Mutating a nanobody against an actinomycete HIT domain protein

The target is a HIT domain-containing protein from Actinomycetes: MATEPSDYVKHLPIGEQIPFDADGIPGWEIFPFEGDLRVKKLEPPVLPEPARNGAPGGTPCQPCSWQDSDYIWTDEHWRLRTFPEASIPALVMLEPREHCDLADLPAERAAELGALFQRVERAILTLGGIARVHVARYGDGGDHLHWWFSARPEGMLQMRGSCLLIWEDVLPKVEAERWAATNRTIAAAMAADGGSAHV

The starting nanobody, numbered sequentially along its chain: QVQLVESGGGLVRPGGSLRLSCAASGSSISRYDLGWYRQAPGKQRELVARISVFGNTDYADSVKGRFTISRDNAKNAVYLQMNSLKPEDTAVYYCNAERDFPVYLEYWGQGTQVTVSS

All structures and effects here come from a prediction model, not from measurement, and real binding may differ.

1. The binder's R31 in CDR1 forms a salt bridge with target E168, V53 in CDR2 rests on target P84, and E98 in CDR3 hydrogen-bonds to target T59 and Q62. True or false: R31Y/V53K/E98S is predicted to cost some binding? True, so the starting design remains the current lead. Y31 hydrogen-bonds to target E85 and K173, but the salt bridge is gone, K53 sits near the like-charged target R81, and S98 loses T59. Any of these could contribute.

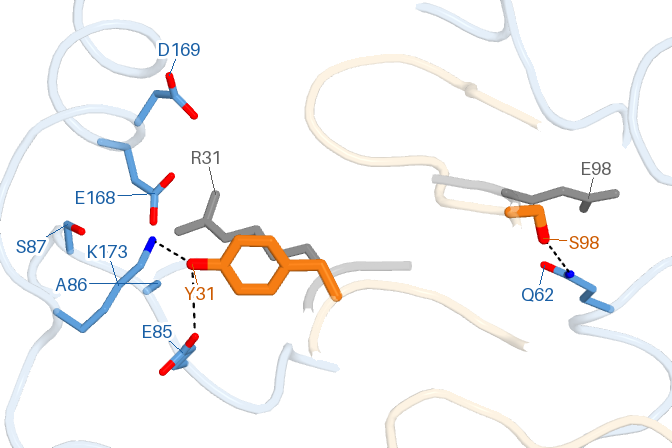
R31Y and E98S near target Q62, E85, E168 and K173, with old side chains gray, new ones orange and target residues blue. Dashes in these pictures mark polar contacts in a single prediction; a bond that most other predictions lack is treated as absent in the text.

2. In CDR2, S52 grazes target W66 and N56 hydrogen-bonds to target D70, while P102 in CDR3 has no lasting contact. Is S52R/N56F/P102I a predicted gain, loss or wash? A large loss. The model cannot place this binder reliably, so no contacts explain it. Crowding by the larger CDR2 side chains is one possibility.

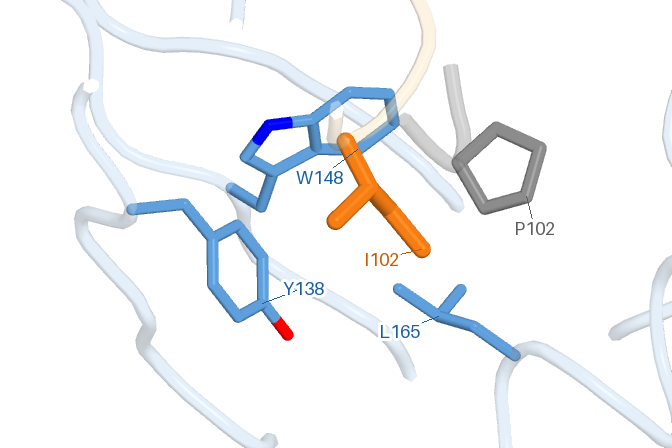
P102I with target Y138, W148 and L165.

3. In CDR3, F101 nestles among target F83, L91, W148 and L165, and Y104 lies against target N53 and G141. Would F101Y/Y104G be worth keeping for binding? Not especially: predicted binding hardly changes, and the lead stays. Y101 keeps the hydrophobic contacts and hydrogen-bonds to target E168. G104 only brushes the surface, while binder D100 gains contacts with target G141 and G142. Gains and losses may cancel.

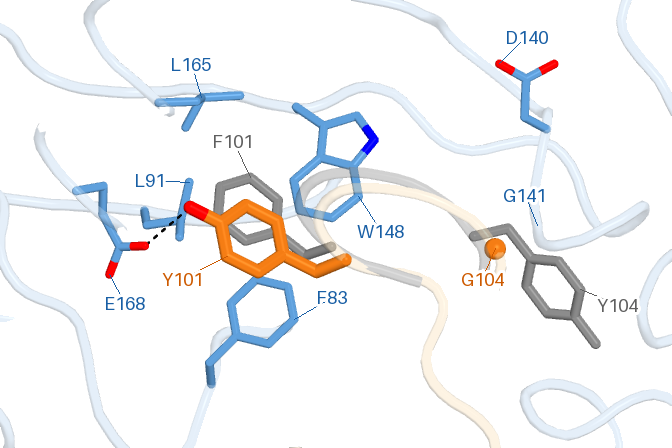
F101Y and Y104G with target F83, L91, G141, W148, L165 and E168.

4. The binder's F54 covers target T82, F83 and P84, and N56 hydrogen-bonds to target D70. Does F54L/N56L at least match the current lead? No, its predicted binding falls short. L54 reaches only P84, and L56 touches D70 without bonding to it. Leaving that carboxylate beside a nonpolar side chain is a plausible cost.

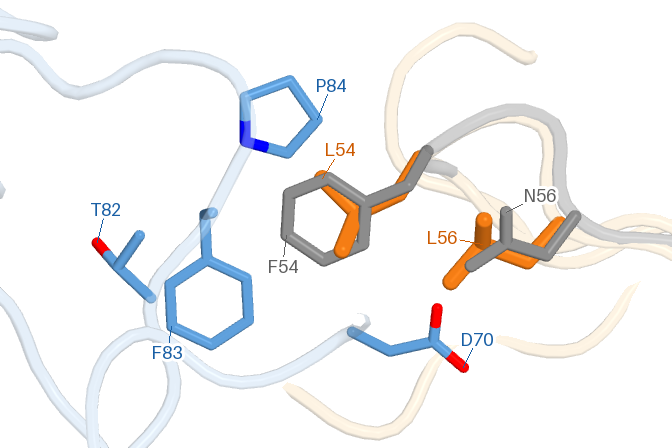
F54L and N56L with target D70, T82, F83 and P84.

5. The binder's S52 skims target W66, Y104 contacts target N53 and G141, and E106 in CDR3 has no regular partner. True or false: S52A/Y104F/E106R is expected to weaken binding? False; predicted binding improves, and this becomes the current lead. A52 settles against W66, F104 lies on target D140 and G141, and R106 hydrogen-bonds to target T59 and the backbone of A51. Arginine's reach and hydrogen-bond donors probably help, though the three mutations share the credit.

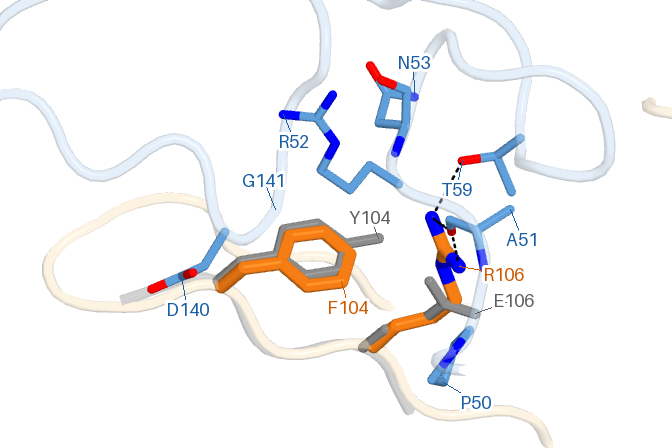
Y104F and E106R with target A51, N53, T59, D140 and G141.

6. In CDR2, R50 hydrogen-bonds to target S65 and the backbone of P60 and C61, and D58 leans on S65. The binder's E98 bonds to target T59. What does the model expect of R50Y/D58S/E98Q: gain, loss or wash? A heavy loss. Q98 keeps its bond and S58 just reaches S65. Y50 bonds to target S65 and W66 but gives up the backbone, which suggests those backbone bonds are hard to replace.

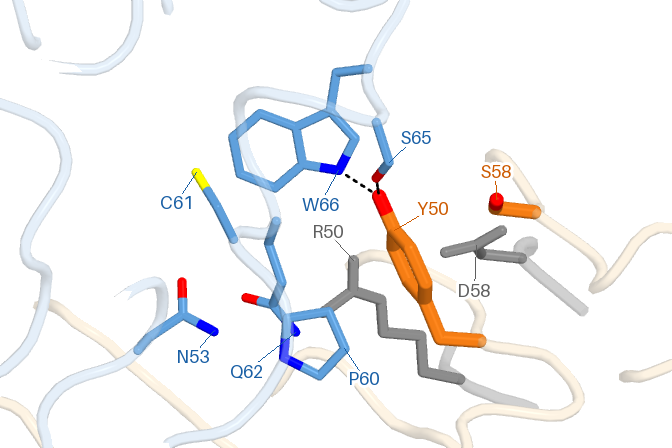
R50Y and D58S with target P60, C61, Q62, S65 and W66.

7. The binder's D58 touches target S65, and F101 occupies the hydrophobic patch around target W148. If D58A/F101Q were adopted, would it help? No, predicted binding drops sharply. The model finds no trustworthy placement for the binder. A polar amide likely suits that patch poorly, but D58A cannot be excluded.

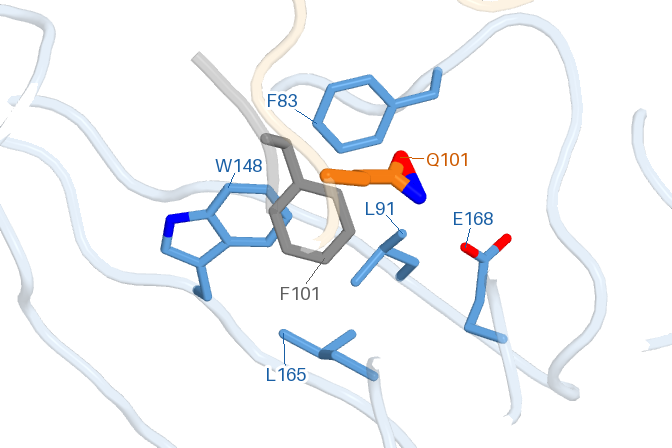
F101Q with target F83, L91, W148, L165 and E168.

8. D33 in CDR1 sits against target Q62, and D100 in CDR3 hydrogen-bonds to target H146. Does D33S/D100E clear the bar set by the current lead? Yes, it surpasses it in predicted binding and takes over. S33 hydrogen-bonds to Q62, and E100 forms a salt bridge with target R81. Glutamate's extra carbon seems to bring the charge within reach, although either mutation could drive the gain.

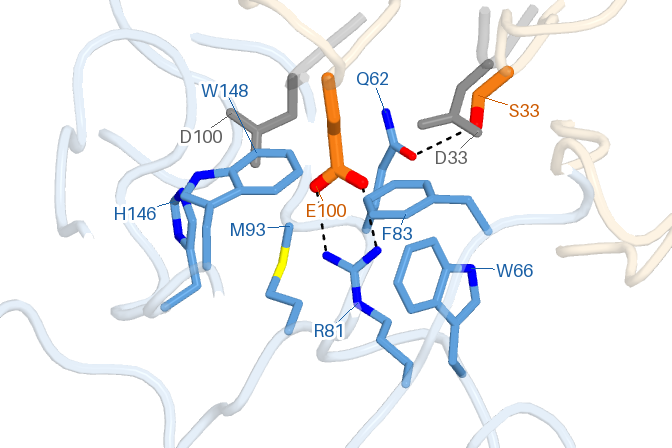
D33S and D100E with target Q62, R81, M93 and H146.

9. The binder's F54 still lies across target T82, F83 and P84, with N56 bonded to target D70. True or false: F54Q/N56T would lower predicted binding? False; it rises, and both mutations join the lead. T56 keeps the D70 bond and adds contact with target W66, as suits a side chain with both a hydroxyl and a methyl. Q54 makes only glancing contacts, and binder R50 and E98 lose bonds to target C61 and Q62, respectively. The contacts only partly explain the gain, but the ring at 54 appears dispensable.

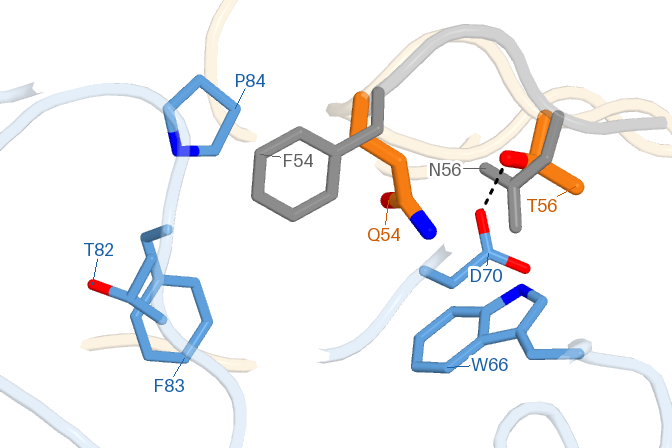
F54Q and N56T with target W66, D70, T82, F83 and P84.

10. The binder's R50 hydrogen-bonds to the backbone of target P60 and rests on Q62, while E98 bonds to target T59. Does R50L/E98S come out as a gain, a loss or a wash? A large predicted loss. L50 still touches Q62, but its side chain cannot donate a hydrogen bond. S98 loses T59, and binder R106 shifts from T59 to target N53. The grip on this target loop probably loosens.

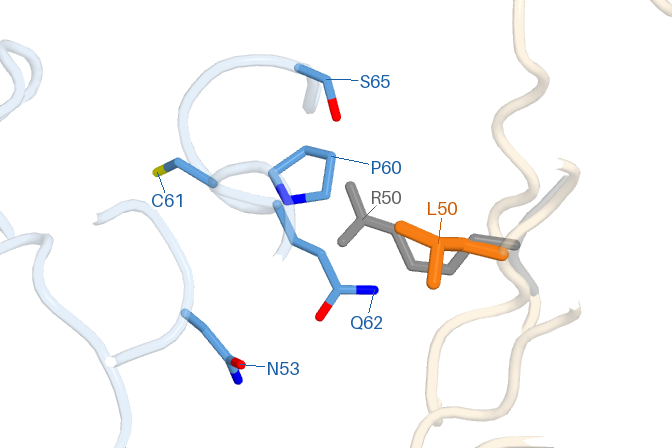
R50L with target P60, C61, Q62 and S65.

11. The binder's R50 holds the backbone of target P60, and T56 contacts target W66 and bonds to D70. Would R50T/T56V be worth adopting? No, modelled binding declines steeply. T50 seems too short to reach the target. V56 has nearly threonine's shape but no hydroxyl, and loses both the D70 bond and the W66 contact. Either mutation could account for the drop.

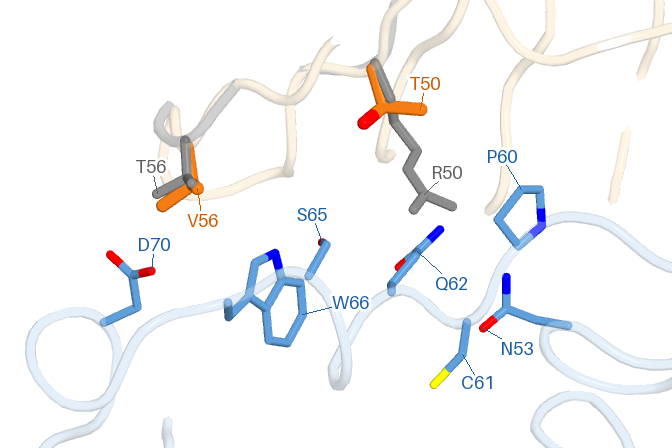
R50T and T56V with target P60, Q62, W66 and D70.

12. S30 in CDR1 brushes target E85, and F101 contacts target F83, L91, W148, L165 and E168. Is S30R/F101M expected to bind at least as well as the current lead? Yes, it roughly matches it, though the lead is unchanged. R30 lies against E85 without a salt bridge, and M101 keeps every partner except L165. A long, flexible hydrophobic side chain can apparently stand in for the ring.

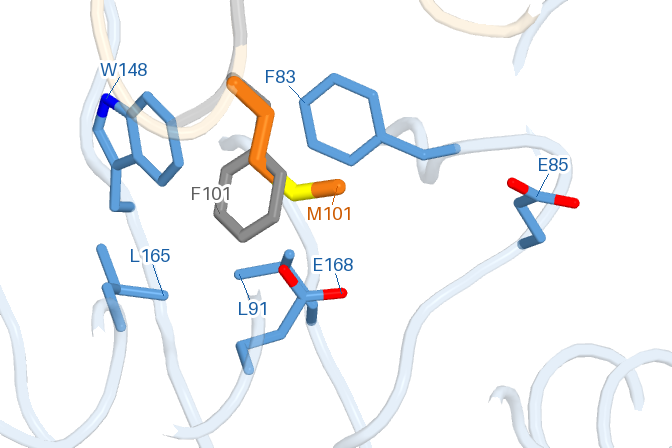
F101M with target F83, L91, W148, L165 and E168.

13. The binder's D58 lightly touches target S65, F101 fills the patch at target W148, and F104 rests on target G141. True or false: D58A/F101V/F104L costs binding in the model? True, and a great deal. A58 and L104 keep similar contacts, but V101 only grazes W148, and binder E100 loses its salt bridge with target R81. Valine is probably too short, so hydrophobicity alone seems insufficient.

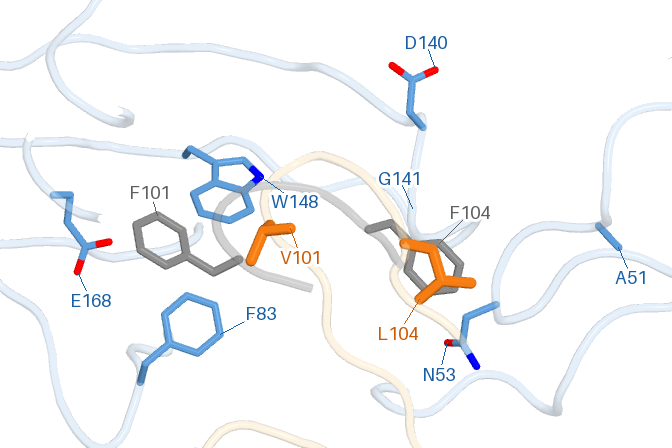
F101V and F104L with target F83, G141, W148 and E168.

14. The binder's S33 hydrogen-bonds to target Q62, and Q54 skims target W66, D70 and P84. Is S33L/Q54R a gain, loss or wash for predicted binding? A major loss. L33 touches Q62 without the bond, and R54 finds no firm partner. Binder A52 and T56 both lose W66, although R50 and E98 regain hydrogen bonds. The added bulk may push CDR2 away from the tryptophan.

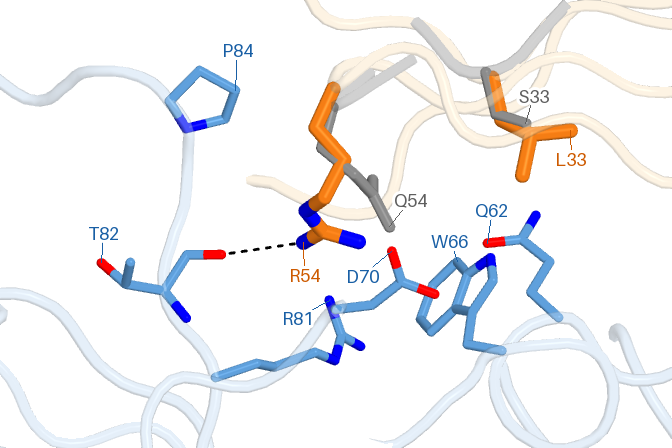
S33L and Q54R with target Q62, W66, D70, T82 and P84.

15. The binder's R50 bonds to the backbone of target P60, A52 sits against target W66, and E98 bonds to target T59. Would R50L/A52Y/E98Y be worth keeping? No, expected binding falls far below the lead. Y52 bonds to target S65 and Y98 to target Q62, but L50 loses touch with the target. Binder S33, Y37 and T56 also lose contacts, suggesting that the new rings disturb their neighbors' fit.

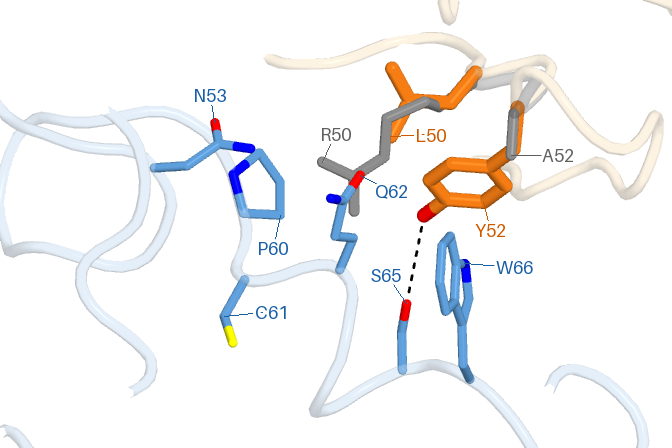
R50L and A52Y with target P60, Q62, S65 and W66.

16. The binder's F104 lies on target G141, and R106 hydrogen-bonds to target T59 and the backbone of A51. Does F104Y/R106G measure up to the current lead? No, it is predicted to bind less well. Y104 keeps the G141 contact, whereas G106 has no side chain to make either bond. This points to the missing arginine, without isolating it.

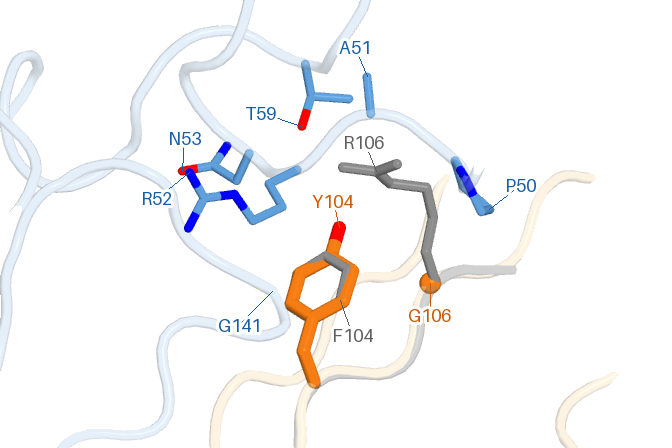
F104Y and R106G with target A51, T59 and G141.

The best design is the lead from round 9, carrying D33S/S52A/F54Q/N56T/D100E/Y104F/E106R. It has a confidently modelled interface and is predicted to bind far better than the start: QVQLVESGGGLVRPGGSLRLSCAASGSSISRYSLGWYRQAPGKQRELVARIAVQGTTDYADSVKGRFTISRDNAKNAVYLQMNSLKPEDTAVYYCNAEREFPVFLRYWGQGTQVTVSS

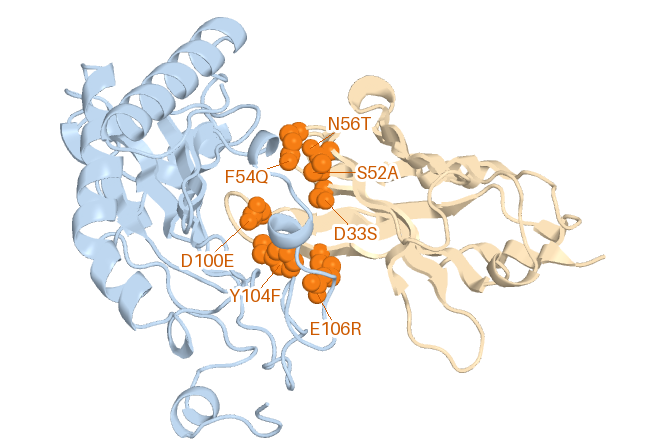
The final complex, with the target pale blue, the binder pale orange and side chains that differ from the start as orange spheres.

Because mutations came in groups, the preferences at single positions are inferences. The predictions favor a large, mostly hydrophobic side chain at binder 101, against target F83, L91 and W148: phenylalanine, tyrosine or methionine. Along the target stretch from A51 to Q62, they favor hydrogen bonding from binder R50, S33, E98 and R106, with framework Y37, L47 and W108 resting on target T59 and P60. Beside target W66 and D70, they favor a small residue at binder 52 and threonine at 56. Charge pairs complete the interface: binder E100 with target R81, binder R31 with target E85 and E168, and binder R99 with target D169.

The predictions argue against replacing binder R50, since every variant that does so fares much worse. They also disfavor valine or glutamine at 101, bulk at 33 or 52, and a purely nonpolar side chain at 56.